The starting design was an antibody Fv directed at the biotin carboxyl carrier protein subunit of acetyl-CoA carboxylase from Candidatus Verstraetearchaeota.

Target sequence: MLSPITTVRSTTTATPVSTPTGVSGIPGSTTEVGGVIKAAMPGTVMSIKVKVGDVVKEGDVVLTLETMKMENPIKANKGGKIKEIKVQPGKFVNVGDPLIVIE

Starting design: VH: EVQLVESGGGLVKPGGSLKLSCTASGFTFSSAFMSWVRQTPEKRLEWVAFIIPNGSQIYYPDTVKGRFTISRDNAENTLYLQMSSLKSEDTAIYYCARNHRVPFDYWGLGTTLTVSS VL: DIQMTQSPSSLSASLGGRVTITCKASQDISKDVAWYQHKPGKGPRLLIHYASKLQPGIPSRFSGSGSGRDYSFSISNLEPEDVATYYCLQDYNNYSFGAGTKLELK

Predicted structure:
């Protein structure tokens, strides 16, 4: 069975460098261990929506990050219990900085 | 030039209340994270309150939780600290401070609260 | 609550000398340490954040280092204007200050 091919001629295959992405728990690292939410863009932490010990579902907003004067929700990348919050409001973060650990 | 000017300090008896103000200029106040920090007579520095730019998230240490309320009026570029059920250990110089990207990067000169019989 | 144990409580040193102040955190704080200078009648002044990042306008004779729980702050080529009380701060979880170090010149 053949599916239609769309989109593009991409020549890149194995990029060794982790590429930051801005959404949905896509990791900025090569690790397969889920549950570490990392910053996909530079920004300032606006608010924390959870505390250590809270149980969350994938997609729950866990914090908000100000980028380019816009407040962007950062969502849990899996369901589980909040193990650690590595940032607090007012803190500046760079791409790849760990924000929250879910176990 | 960033300026933070605190006011409203004074002498209060235990159990009393007092409201401090801090007027800000030289930066976009409505975009700033703001705090109150106090210095005790023993020269210790203690954080006492934190508020995010839109006011929807507020944090206190346990020592003042339930007795102190931080608030802001972004239209007036003013930060407030409402203090109640005051104790002698609340005697301190109270500083208004900004938390933007780095901790407490600008401070005012402080206003003094004395809680004494 | 994260405790910051600052040492020493006071220092006396000569002009042109070097001093080092330490802070030990009660847990790993991932370099979330700032250092402040405080002179009477003024608000504290931020010198260093994130353990080693010097603030704009602060002379390079001020420096910081450390990781994990153990952090150091140094002043080289001491000048008269360095007479002050110095504080460390953790900003890993909420905010807590060390007890301060009073620096005097001999």

Numbering runs sequentially along each chain; H: and L: mark heavy and light chain residues, and target residues have no prefix. All structures and outcomes here were computed, and none was tested experimentally.

The heavy chain covered strand residues T44, M46, S47, G90 and F92 and the loop residue P89, largely through nonpolar packing. The light chain supplied polar contacts to E84, Q88 and K91. Each step edited the best design so far, called the reference.

## Step 1: H:R101S and L:N93L

With H:R101S and L:N93L, predicted affinity decreased. H:R101 in CDR-H3 had rested against F92, while L:N93 only grazed Q88. Serine offers less packing surface, but the variant could not be placed reliably and neither edit was isolated.

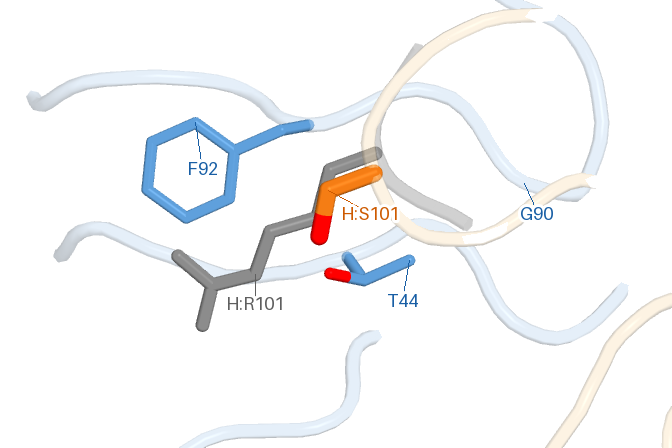
H:R101S near T44, G90 and F92, with the old side chain gray, the new one orange and target residues blue. Here and below, any dashes link polar atoms that lie close in one sampled model; the text counts only contacts that most of the models share.

## Step 2: H:F33W and H:V102I

The pair H:F33W and H:V102I was inferior by the score. H:F33 in CDR-H1 had packed against T44, M46, P89 and G90, whereas H:V102 had no lasting contact. Tryptophan may have been too large, though the binding mode was uncertain.

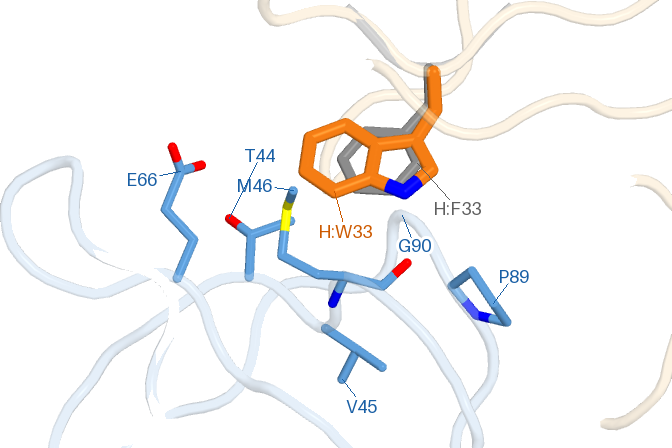
H:F33W overlaid on the earlier pose, near T44, M46, P89 and G90.

## Step 3: H:N99Y and L:Y95L

Combining H:N99Y and L:Y95L gave what was expected to be a weaker binder. H:N99 had made no steady contact, and L:Y95 only brushed Q88 and P89. No dependable pose emerged, leaving the loss unexplained.

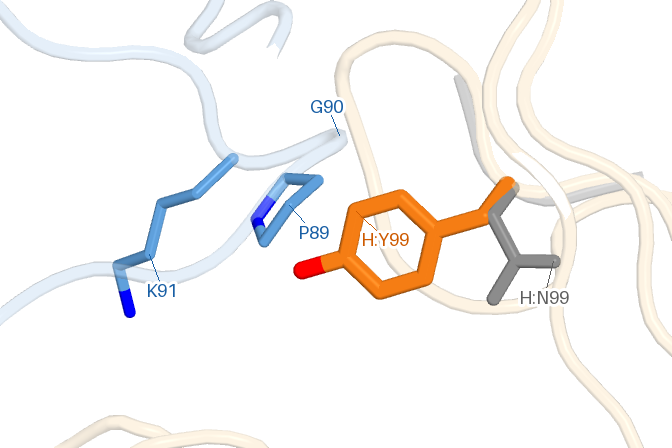
H:N99Y overlaid on the earlier pose, near P89, G90 and K91.

## Step 4: H:V102I and L:D32H

Predicted affinity decreased with H:V102I and L:D32H. L:D32 in CDR-L1 had formed a salt bridge with K91. Removing its negative charge was a plausible cause, although the pose was unresolved and two residues changed.

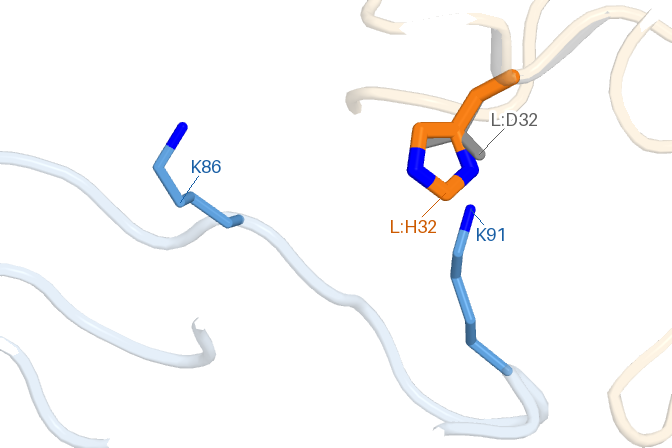
L:D32H overlaid on the earlier pose, near K86 and K91.

## Step 5: H:P53L

H:P53L alone was inferior by the score. This CDR-H2 proline had lain against M46. The variant had no reliable pose; perhaps the loop needed proline's rigidity or compact shape.

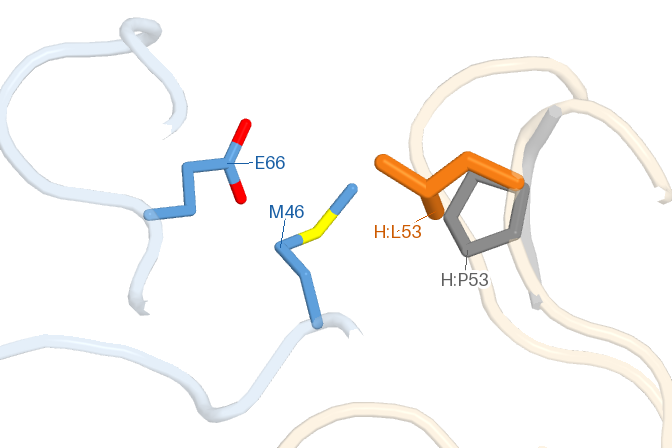
H:P53L overlaid on the earlier pose, near M46 and E66.

## Step 6: H:I52F and L:D32Q

With H:I52F and L:D32Q, the Fv was expected to be a weaker binder. H:I52 had packed against P89, and the new arrangement was uncertain. As in step 4, the charge that paired with K91 had been removed.

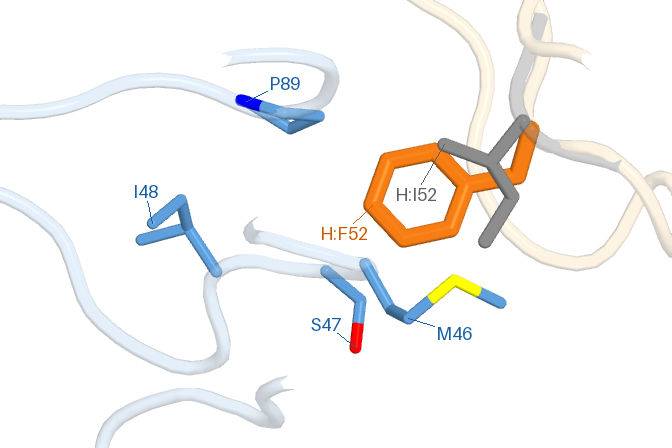
H:I52F overlaid on the earlier pose, near M46, S47 and P89.

## Step 7: H:F33Y and H:I52L

H:F33Y with H:I52L decreased predicted affinity. Both original residues had touched P89. An added hydroxyl or altered branching could have disturbed that fit, but no trustworthy pose was available to tell.

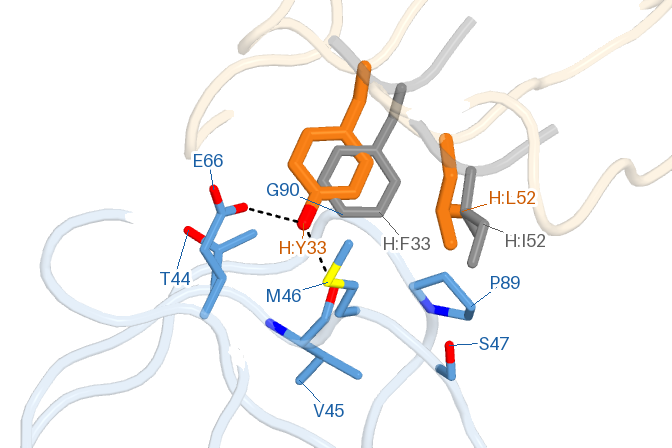
H:F33Y and H:I52L near T44, M46, P89 and G90.

## Step 8: H:I52F and H:N99Q

The pair H:I52F and H:N99Q was superior by the score and became the reference. H:F52 reached M46 as well as P89, and the longer H:Q99 gained a hydrogen bond to the G90 backbone. L:Y92 picked up packing against K86, while H:F33 and H:F50 lost theirs with P89, and H:Q57 with S47.

Either edit could have helped. Since H:I52F also appeared in step 6, its outcome evidently depended on the accompanying edit.

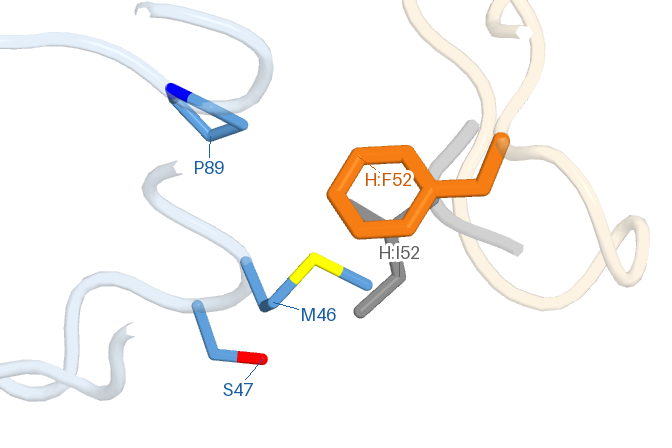
H:I52F near M46, S47 and P89.

## Step 9: H:I58T and L:N94L

Predicted affinity increased with H:I58T and L:N94L, and both were kept. Heavy position 58 stayed off the target. L:L94 retained the backbone hydrogen bond to Q88, an interaction that needs no particular side chain.

The pose shifted: L:D32 gained a salt bridge with R9, and L:Y92 packed against R9 and made a backbone hydrogen bond to it. H:Y59 left P89, and L:Y92 left K86. The benefit may therefore have been indirect.

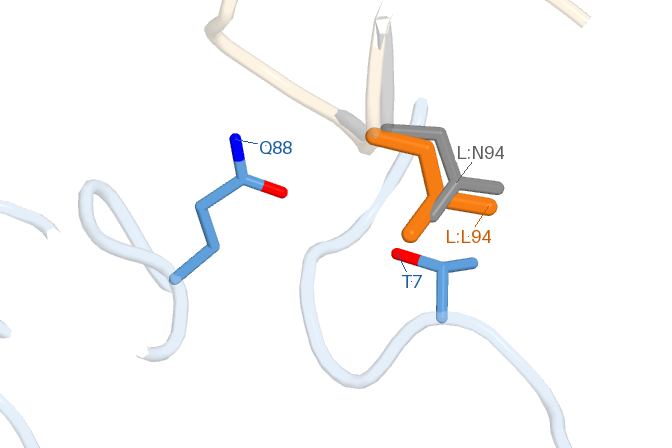
L:N94L near T7 and Q88, with the old binder overlaid on the new pose.

## Step 10: H:Y59P

H:Y59P was far inferior by the score. The tyrosine, by then packed against I5 and T6, gave way to a proline with no steady contact, and the pose moved. Proline may also have distorted the CDR-H2 backbone.

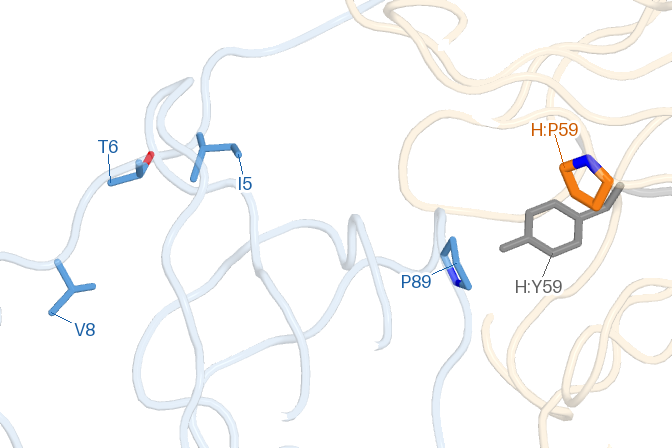
H:Y59P near I5, T6, V8 and P89.

## Step 11: L:D28E and L:S30R

L:D28E and L:S30R yielded what was expected to be a weaker binder. Light position 28 remained out of contact. L:S30 had hydrogen-bonded to K86; arginine instead paired with E84 but brought positive charge close to K86, a likely penalty. The L:D32 bridge to R9 and L:N93 packing against T7 also disappeared.

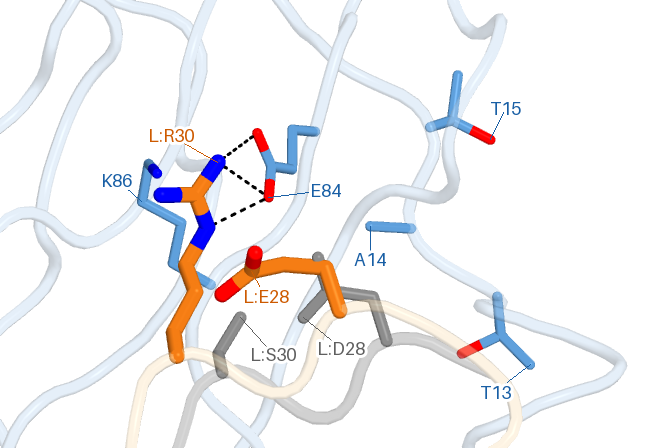
L:S30R and L:D28E near E84 and K86.

## Step 12: L:D28N and L:S30D

With L:D28N and L:S30D, predicted affinity increased, giving a new reference. L:N28 made no steady contact, while L:D30 replaced the hydrogen bond to K86 with a salt bridge, despite the like charge of nearby E84. Together with step 11, this suggested that complementing K86 mattered more than complementing E84.

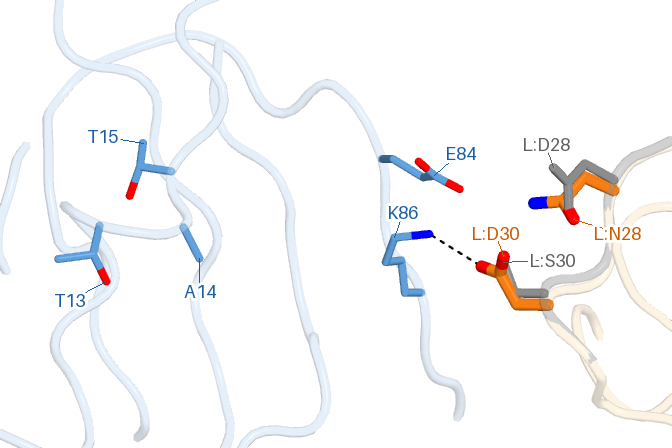
L:S30D and L:D28N near E84 and K86.

## Step 13: H:F33S and L:Y92L

H:F33S with L:Y92L was expected to be a much weaker binder. The edits removed the ring covering T44, M46 and G90 and the tyrosine hydrogen-bonded to E84. Either loss could have mattered, and no reliable pose remained.

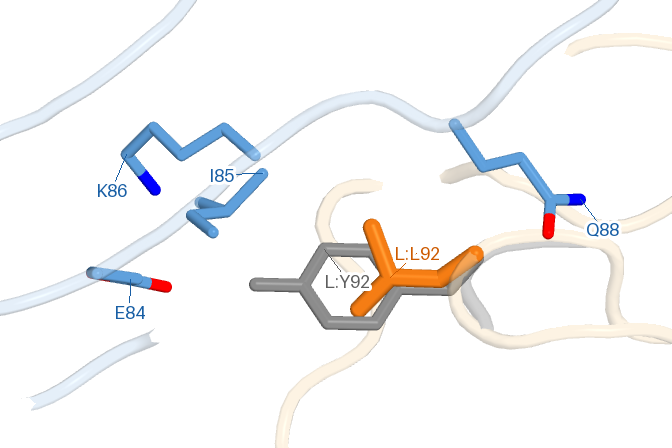
L:Y92L overlaid on the earlier pose, near E84, K86 and Q88.

## Step 14: H:F33I and L:D30S

Predicted affinity decreased sharply with H:F33I and L:D30S. Isoleucine kept G90 but lost T44 and M46, and serine gave up the K86 salt bridge. H:Q57 moved its hydrogen bond from S47 to the M46 backbone. New packing of H:F52 against G90 and L:N93 against R9 apparently did not compensate.

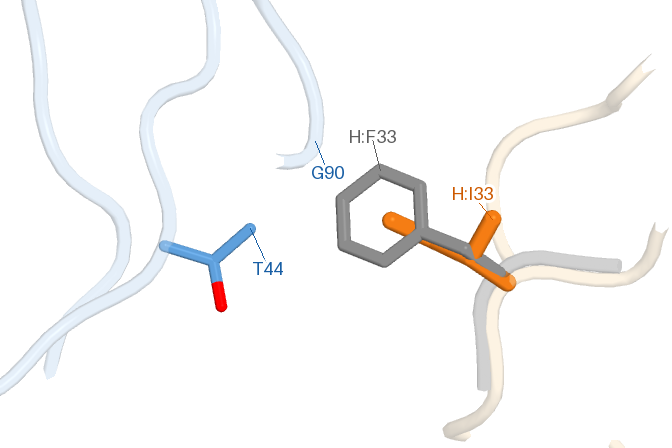
H:F33I near T44 and G90, with the old binder overlaid on the new pose.

## Step 15: H:F50A and L:Y50W

The pair H:F50A and L:Y50W was inferior by the score. Alanine lost the slight contact of H:F50 with P89, while tryptophan, like the tyrosine before it, only skimmed K91. Such small contact changes did not explain the result.

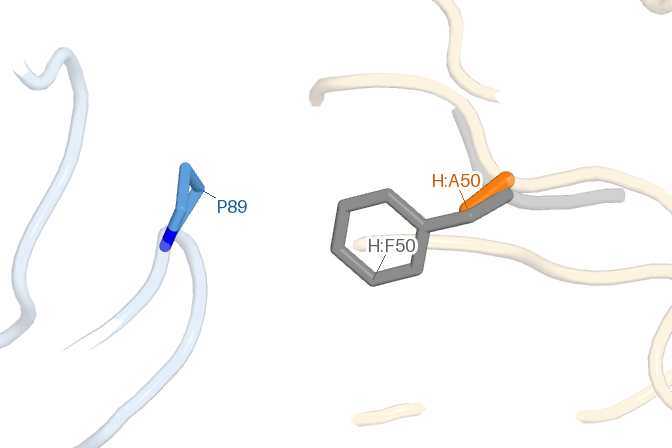
H:F50A near P89.

## Step 16: H:Q57E

H:Q57E was expected to give a stronger binder and was carried forward. Glutamate preserved the hydrogen bond to S47, and H:F52 gained packing against that serine. A carboxylate may have accepted the hydrogen bond better than the neutral amide did.

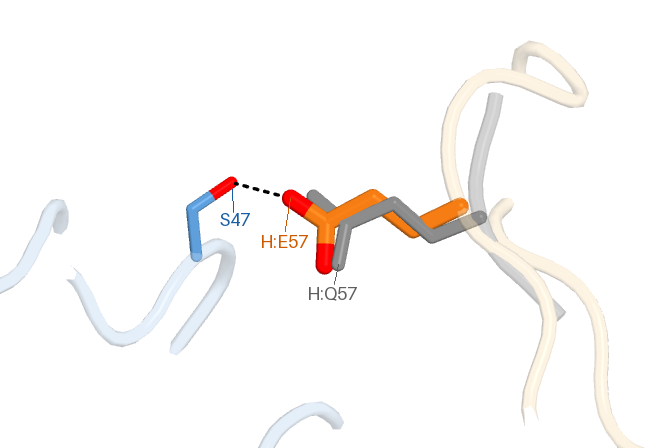
H:Q57E near S47.

## Step 17: H:R101P

H:R101P greatly decreased predicted affinity. Proline still packed against F92, so the contacts alone did not account for the drop. Arginine's length or charge may have mattered, or proline may have strained CDR-H3.

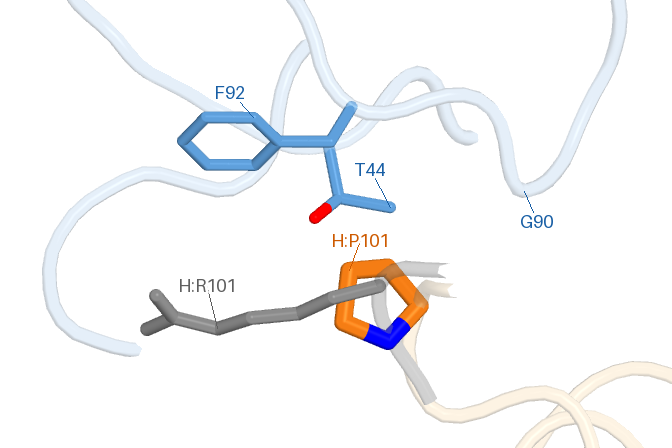
H:R101P near T44, G90 and F92, with the old binder overlaid on the new pose.

## Step 18: H:F52Y and H:R101V

Together, H:F52Y and H:R101V were far inferior by the score. Tyrosine kept M46 and P89 and hydrogen-bonded to the M46 backbone, but the pose shifted, and both heavy positions 52 and 57 lost S47. Valine still touched F92, yet, like serine and proline, lacked arginine's reach and charge. Either edit could have been responsible.

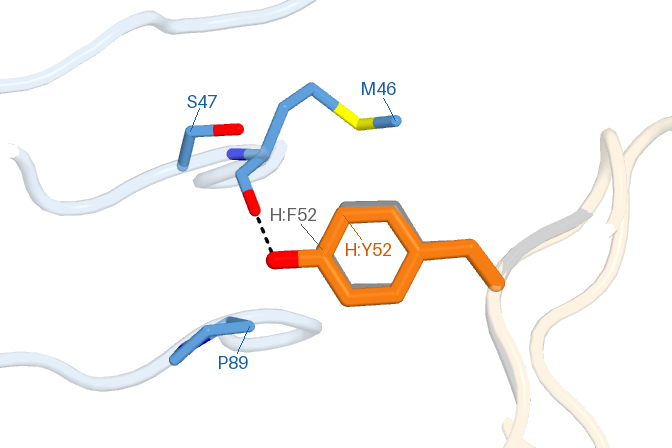
H:F52Y near M46, S47 and P89, with the old binder overlaid on the new pose.

## The final design

The best design came from step 16 and carried H:I52F, H:Q57E, H:I58T, H:N99Q, L:D28N, L:S30D and L:N94L. It was far superior to the start by the score, with a confidently predicted interface. The passing contacts with I5, T6, T7 and R9 were no longer part of it.

Final sequence: VH: EVQLVESGGGLVKPGGSLKLSCTASGFTFSSAFMSWVRQTPEKRLEWVAFIFPNGSETYYPDTVKGRFTISRDNAENTLYLQMSSLKSEDTAIYYCARQHRVPFDYWGLGTTLTVSS VL: DIQMTQSPSSLSASLGGRVTITCKASQNIDKDVAWYQHKPGKGPRLLIHYASKLQPGIPSRFSGSGSGRDYSFSISNLEPEDVATYYCLQDYNLYSFGAGTKLELK

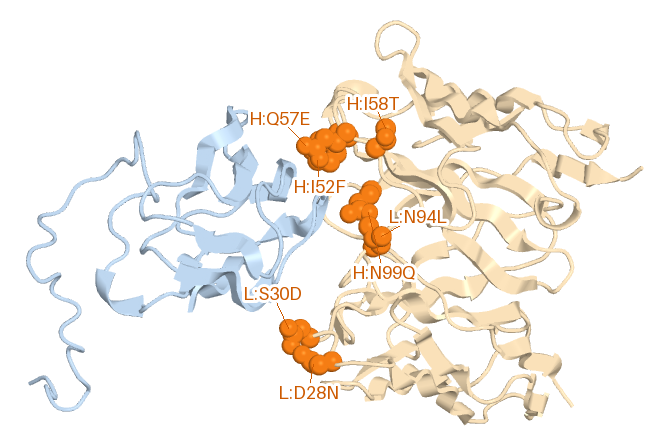
The final complex, with the target pale blue, the binder pale orange and side chains differing from the start as orange spheres.

## What the target wanted

The predictions favored aromatic cover for the surface around M46 and P89: H:F33 against T44, M46 and G90, H:F52 against M46, S47 and P89, and H:F50 and H:Y59 against P89. They also favored keeping H:P53, and keeping H:R101 beside F92.

Around this patch, they favored acidic side chains, with L:D30 facing K86, L:D32 facing K91 and H:E57 facing S47. Hydrogen bonds completed the interface: H:Q99 to the G90 backbone, L:Y92 to E84, and backbone bonds from L:D91 and L:L94 to Q88.

The predictions argued against proline at heavy positions 59 and 101. With less certainty, because the edits came in pairs, they also disfavored replacing H:F33, shortening H:R101, neutralizing L:D32 and placing a positive charge beside K86.